Side-chain substitutions in a nanobody directed at a KTSC domain-containing protein

The binder covers a helical face of a KTSC domain-containing protein from a Saprospiraceae bacterium, together with neighbouring strand and loop residues. All structures and binding effects described here are computed predictions, not experimental observations.

Target: MRHIGNIPHKNLVINVFKNDNKYILKVEIGPFEQVYKFLESDKIKGFQDIENLVNLEFTDSAFAIFDKMNAEYKKLII

Starting nanobody: QVQLVESGGGLVQAGGSLRLSCAASGITFDNFEMAWYRQDPGKQRALVARILISGSTTYDDSVKGRFTISRDNAKNTVHLQMNSLKPEDTAVYYCNAHDLETQREYWGQGTQVTVSS

Backbone model:
């Protein structure tokens, strides 16, 4: 798995990797990580294509998912 | 040292409005989910409104359309605009900050809101 770029964000750690014919988008905050895997295609050919997917709507949704993860995490570590 | 200080509570007539403010020091709001909770006498604190890092908001059903949560990250403040107040809104209101990166949670001292009929 090869690191091909970082997408700057003030709150999230966002990195893109390539493994064979897949692009891997990792979005992290604290103890939580979301991983999105994209097959190489006419639409997804490089880092720029993944970067274009990471817009405000995507990051808002990522935070909403992390909020739910955090709620479950709190139950586990009481 | 992180501190949250609420202000803007007080006595108001039913149908009136109040604007609660929460000022934070010792943190920057970049990684924080902010919320307002209320506590009735003898009860546990209950969520009133939450605002995510992105600015997305959620509200308890009983306050939708009457209360608005907002944040100003540049000033490290969170507000709760409380309109069309009812006697049932009488409670101590607490500012809450949750740091998703470190999992630390902080509470203010609370501010009393009293709505008379």
């Amino acid at each position: 798995m090869r690191h091909i770029g970082n997408i700057p964000h003030k709150n999230l750690v966002i990195n893109v990797f390539k493994n064979d014919n897949k692009y891997i988008l990792k979005v992290e905050i604290g103890p939580f990580e979301q991983v999105y895997k994209f097959l190489e295609s006419d639409k997804i050919k490089g880092f720029q294509d993944i970067e274009n997917l990471v817009n405000l709507e995507f990051t808002d949704s990522a935070f909403a998912i992390f909020d739910k993860m955090n709620a479950e995490y709190k139950k586990l570590i009481i | 040292q992180v501190q949250l200080v609420e202000s803007g509570g007080g006595l108001v007539q039913a149908g009136g409005s109040l604007r609660l403010s929460c000022a934070a020091s010792g943190i920057t709001f970049d990684n924080f989910e902010m919320a307002w909770y209320r506590q009735d006498p003898g009860k546990q604190r209950a969520l009133v409104a939450r605002i995510l890092i992105s600015g997305s908001t959620t509200y308890d059903d009983s306050v939708k359309g009457r209360f608005t949560i907002s944040r100003d990250n540049a000033k490290n403040t969170v507000h709760l605009q409380m309109n069309s107040l009812k006697p049932e809104d009488t409670a101590v209101y607490y500012c809450n900050a949750h740091d998703l990166e470190t999992q630390r949670e902080y509470w203010g001292q609370g501010t009393q809101v009293t709505v008379s009929s």

Numbering is sequential along each chain rather than by an antibody scheme. Initially, CDR1 meets target Asn11, CDR2 lies against target Asp60, Phe63 and Asp67, and CDR3 reaches target Ile29, Pro31, Asn70, Tyr73 and Lys74. Substitutions are always in the binder, and each mutant is compared with the template, the best design so far.

In silico, L100I with E101R should raise affinity for the target. In CDR3, Leu100 packs only against target Ile29, whereas Ile100 also reaches Phe32, Phe66 and Asn70. Arg101 rests on target Ile29, which Glu101 only grazes, and CDR2 gains backbone hydrogen bonds to target Asp67. Fuller hydrophobic packing plausibly helps, although neither substitution is isolated. This mutant becomes the template.

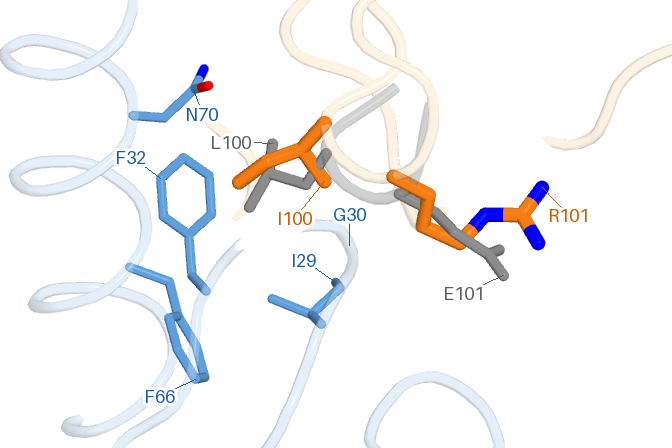
L100I and E101R near target Ile29, Phe32 and Phe66, with old side chains gray, new ones orange and target residues blue. Each close-up shows one of several predicted models, with close polar atoms joined by dashes; the text goes by what most predictions agree on, which may be fewer bonds.

With N31D, S54A and Q103M, the predicted hold on the target loosens. In the template, Asn31 (CDR1) touches target Asn11, while Ser54 (CDR2) and Gln103 (CDR3) hydrogen-bond to target Asp67 and Asn70, respectively. Alanine and methionine lack those polar groups, but the mutant cannot be placed reliably and the cause remains open. The template stays.

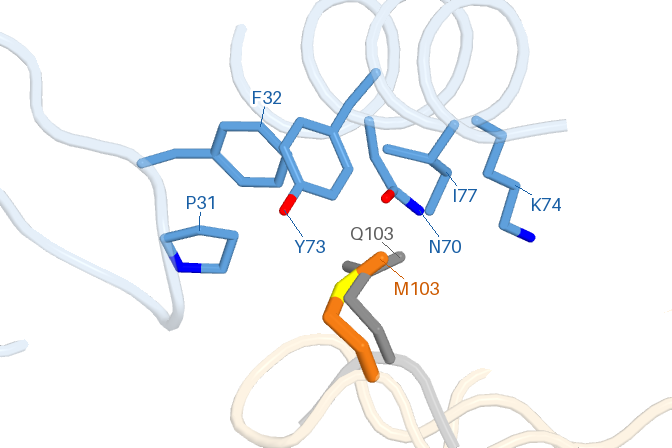
Q103M near target Pro31, Asn70 and Tyr73.

Relative to the template, R101K probably binds about the same. Lysine lies against target Ile29 as arginine does, suggesting that either long, basic side chain serves. Arg101 is retained.

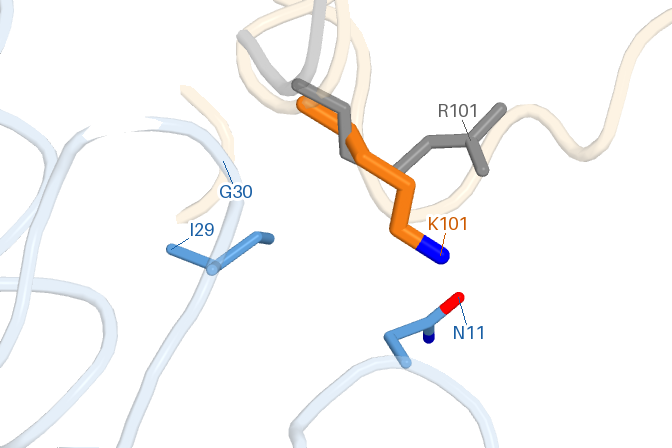
R101K near target Ile29 and Gly30.

For the R101E and Q103M mutant, the prediction is much weaker binding. Arg101 normally contacts target Ile29, and Gln103 contacts target Asn70 and Tyr73; the mutant yields no dependable model of the complex. Both mutants containing Q103M fare poorly, which casts suspicion on it without separating it from its companions. Neither substitution is kept.

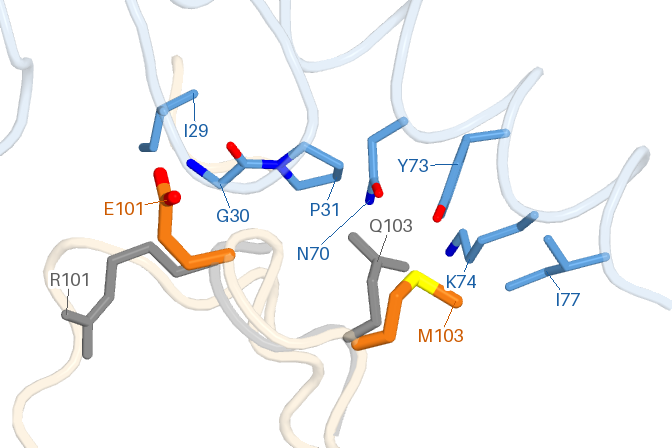
Q103M and R101E, laid onto the earlier design's pose, near target Ile29, Asn70 and Tyr73.

S54G: a worse binder, by prediction. Ser54 packs against target Ala64 and hydrogen-bonds to Asp67 through both backbone and side chain. Glycine loses all of this and only brushes target Asp60 and Phe63. The missing hydroxyl and a more flexible loop may both contribute, and Ser54 stays.

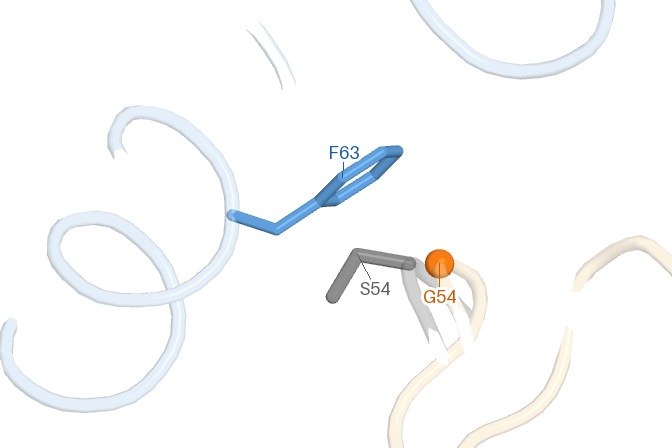
S54G near target Phe63, with the old binder laid onto the new pose.

The binder is next altered by E33Q and S54M. Its modelled grip is about unchanged. In CDR1, Gln33 trades the glutamate's salt bridge with target Lys74 for hydrogen bonds to Asp67 and Asn70. Met54 gives up the serine's bonds to target Asp67 but packs on Asp60 and Phe63, while binder Glu105 pairs with target Lys74. Gains and losses may cancel, and the template stands.

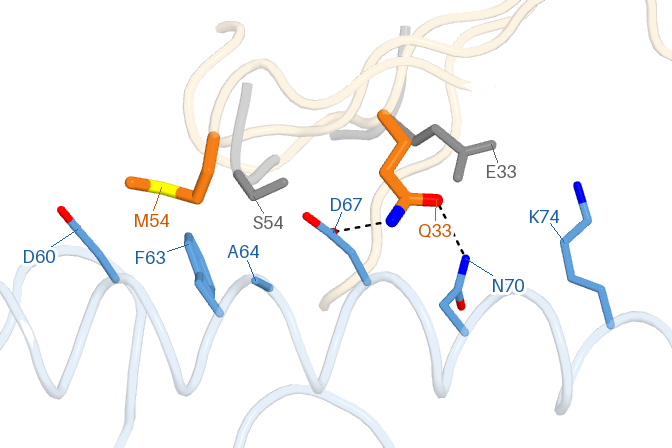
S54M and E33Q near target Phe63, Asp67, Asn70 and Lys74.

In silico, H98W should increase affinity. His98, in CDR3, hydrogen-bonds to target Asn70 and packs on Lys74, and tryptophan keeps only the packing. The contacts alone do not explain the gain, though the larger ring may cover more of the lysine's aliphatic stem. Trp98 enters the template.

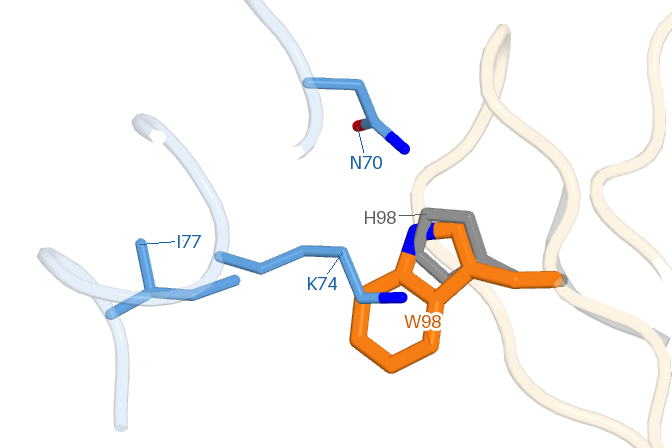
H98W near target Asn70, Lys74 and Ile77.

With S54E, the computed hold loosens greatly. Glutamate packs on target Phe63 and Ala64, but replaces the serine's hydrogen bonds to Asp67 with a nearby negative charge. Binder Glu33 also sits close to that aspartate, so repulsion is a likely cause. Ser54 is retained.

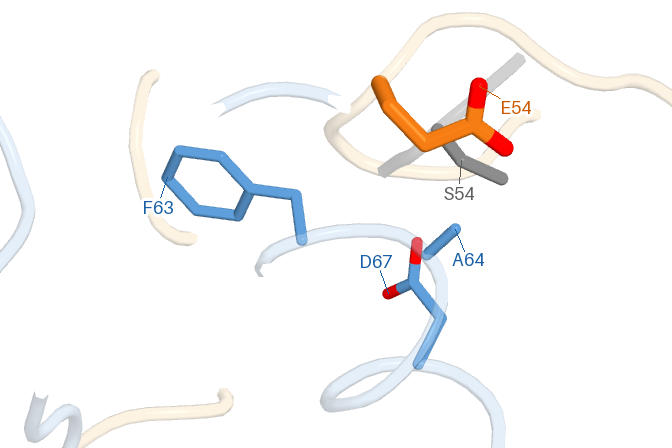
S54E near target Phe63, Ala64 and Asp67.

Relative to the template, I53R with Q103R probably binds far worse. In CDR2, Arg53 still touches target Phe63 but lacks the isoleucine's backbone bond to Asp67, and neighbouring Ser54 leaves target Ala64. Arg103 hydrogen-bonds to target Tyr73 instead of Asn70 and packs on Pro31 and Tyr73. Bulky, charged residues may unsettle these sites, although their separate effects are unknown. Both are discarded.

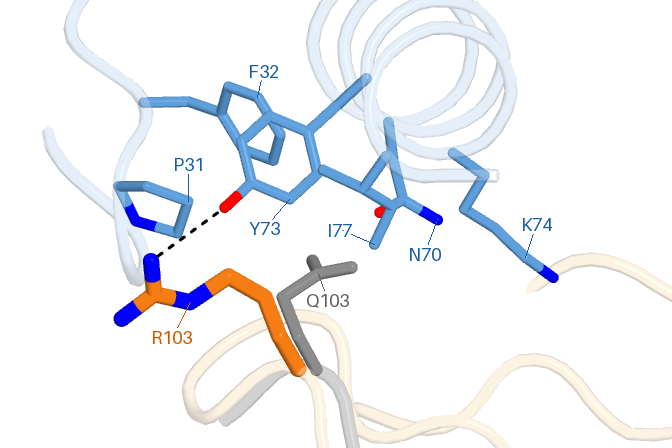
Q103R near target Pro31, Asn70 and Tyr73.

For D30N, I53A and I100H together, much weaker binding is expected. Asn30, in CDR1, cannot reproduce the aspartate's salt bridge with target Lys10. Ala53 offers target Phe63 less surface than isoleucine, and His100 brings a polar ring to the hydrophobic patch around target Phe32 and Phe66. These explanations are tentative because no reliable binding arrangement emerges. The template is unchanged.

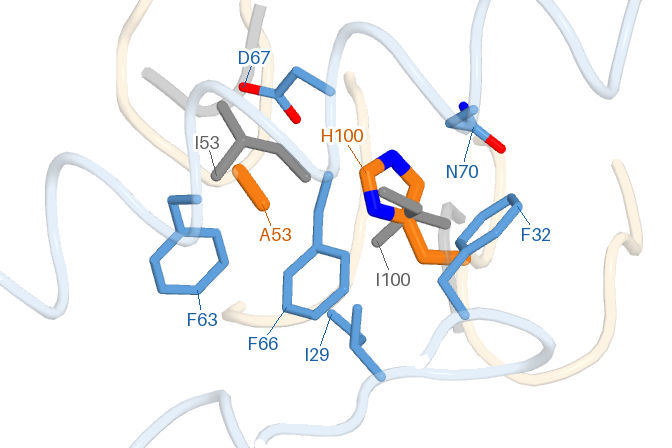
I100H and I53A near target Phe32, Phe63 and Phe66.

N31V: a better binder, by prediction. Asn31 hydrogen-bonds to and packs against target Asn11. Valine forfeits the bond but keeps the packing and adds target Ile29, suggesting that nonpolar contact is worth more at this edge of the hydrophobic patch. Val31 is carried forward.

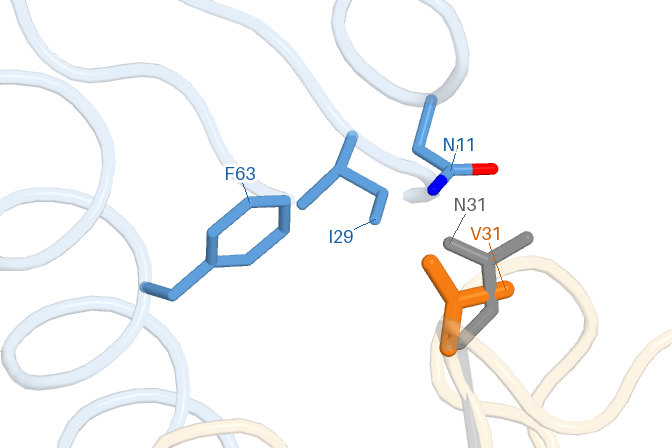
N31V near target Asn11 and Ile29.

The binder is then altered by T28N, D30E and L52G. Its predicted grip tightens. In CDR1, Asn28 hydrogen-bonds to target Asn11, where threonine has no stable contact, and Glu30 preserves the aspartate's links to target Lys10 and Asn11. Gly52 largely gives up the leucine's packing on target Asp67, perhaps letting CDR2 settle, since Ser56 now bonds to that aspartate and Ser54 reaches target Phe63. Trp98 replaces Gln103 as a hydrogen-bond partner of target Asn70. Credit cannot be divided, and all three substitutions join the template.

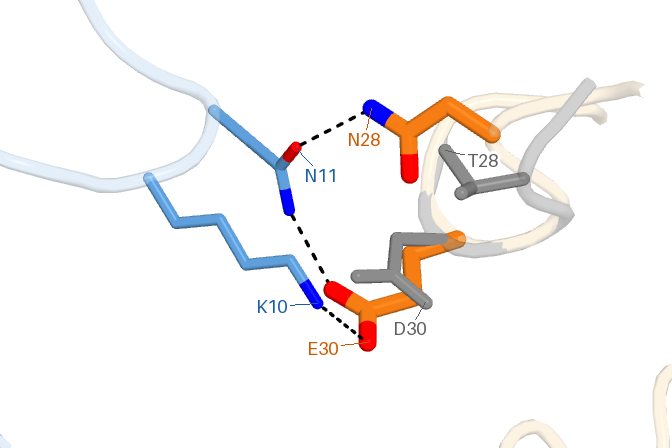
D30E and T28N near target Lys10 and Asn11.

In silico, I53L with I100E should lower affinity. Leu53 preserves the isoleucine's contacts with target Phe63 and Asp67. Glu100, however, loses target Ile29, Phe32 and Phe66, retains only the packing on Asn70, and brings its charge near Asp67. It is the likelier cause, though not tested alone. Both isoleucines stay.

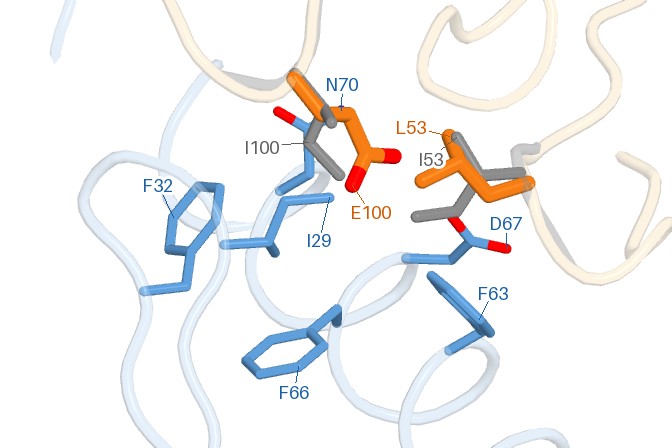
I100E and I53L near target Phe32, Phe63, Phe66 and Asp67.

With I100M, the modelled hold is essentially unchanged. Methionine keeps target Phe32, Phe66 and Asn70 but misses Ile29, and binder Arg101 leaves target Ile29 and Gly30. Nonpolar coverage of the phenylalanines may be sufficient here. Ile100 remains.

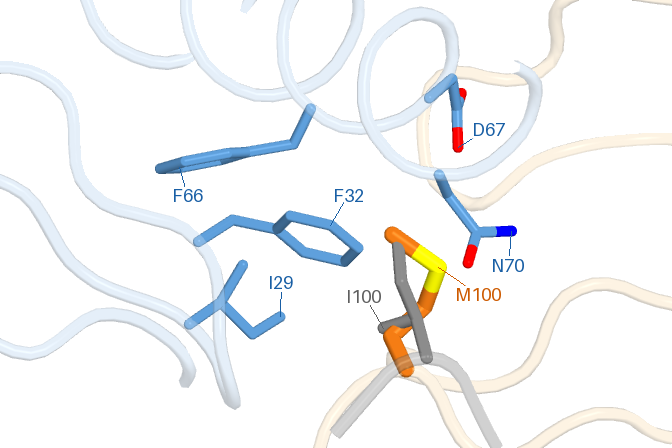
I100M near target Ile29, Phe32 and Phe66.

Relative to the template, S56A probably binds much the same. Alanine loses the serine's hydrogen bond to target Asp67 and scarcely contacts it. That bond seems dispensable, perhaps because binder Ile53 and Ser54 already engage the aspartate. The template keeps Ser56.

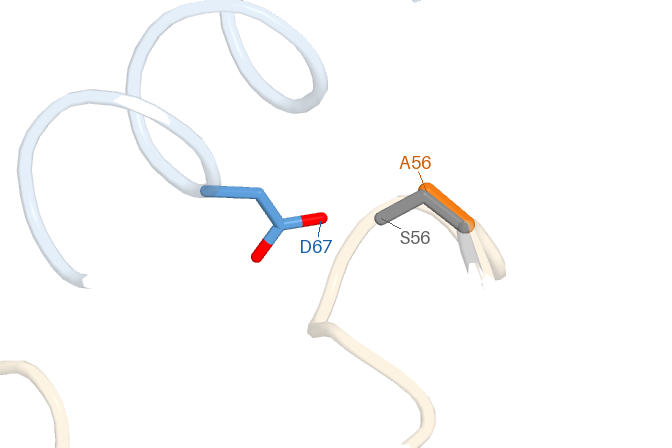
S56A near target Asp67.

For the N28L and S54T mutant, binding is predicted to be far weaker. Leu28 cannot make the asparagine's hydrogen bond to target Asn11. Thr54 keeps the packing on target Phe63 and Ala64 and a side-chain bond to Asp67, but loses the backbone bond, while binder Glu33 again lies near that aspartate. Either substitution could be responsible, and neither is adopted.

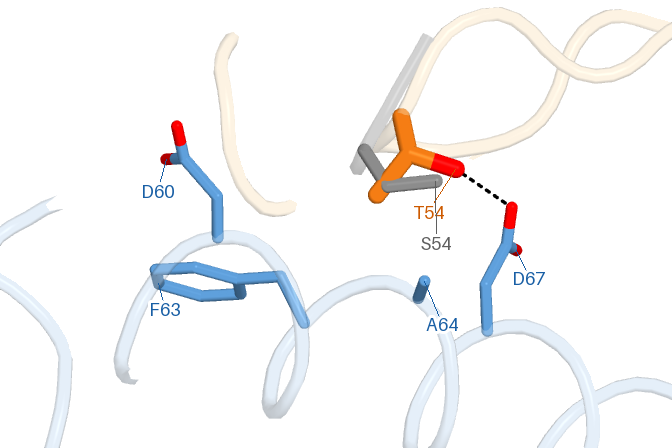
S54T near target Phe63, Ala64 and Asp67.

The best design overall carries T28N, D30E, N31V, L52G, H98W, L100I and E101R. Its interface is modelled with confidence, and it is predicted to bind far better than the starting nanobody.

Final nanobody: QVQLVESGGGLVQAGGSLRLSCAASGINFEVFEMAWYRQDPGKQRALVARIGISGSTTYDDSVKGRFTISRDNAKNTVHLQMNSLKPEDTAVYYCNAWDIRTQREYWGQGTQVTVSS

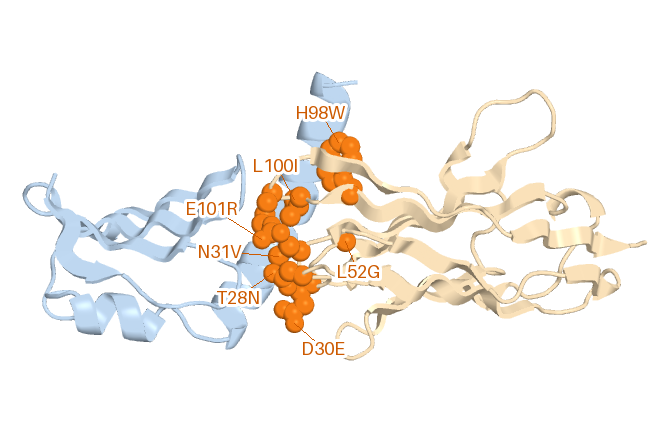
The final complex, with the target pale blue, the binder pale orange and side chains that differ from the start as orange spheres.

The predictions favor nonpolar coverage of target Ile29, Phe32 and Phe66, supplied by isoleucine or methionine at binder position 100 and extended by Val31. They also favor tryptophan at 98, which finally lies against target Lys74 and Ile77 and bonds to Asn70. In CDR2, Ile53 and Ser54 combine packing on target Phe63 with hydrogen bonds to Asp67. The preferred CDR1 offers Asn28 to target Asn11 and an acidic residue at 30 to target Lys10, although neither is tested alone. Arginine or lysine serves at 101, and the hydroxyl at 56 is optional.

The clearest thing to avoid is added negative charge near target Asp67, at binder position 54 and probably at 100. Glycine at 54 is also disfavored. On weaker evidence from combined substitutions, the predictions advise against replacing Gln103, putting arginine or alanine at 53, or introducing histidine at 100.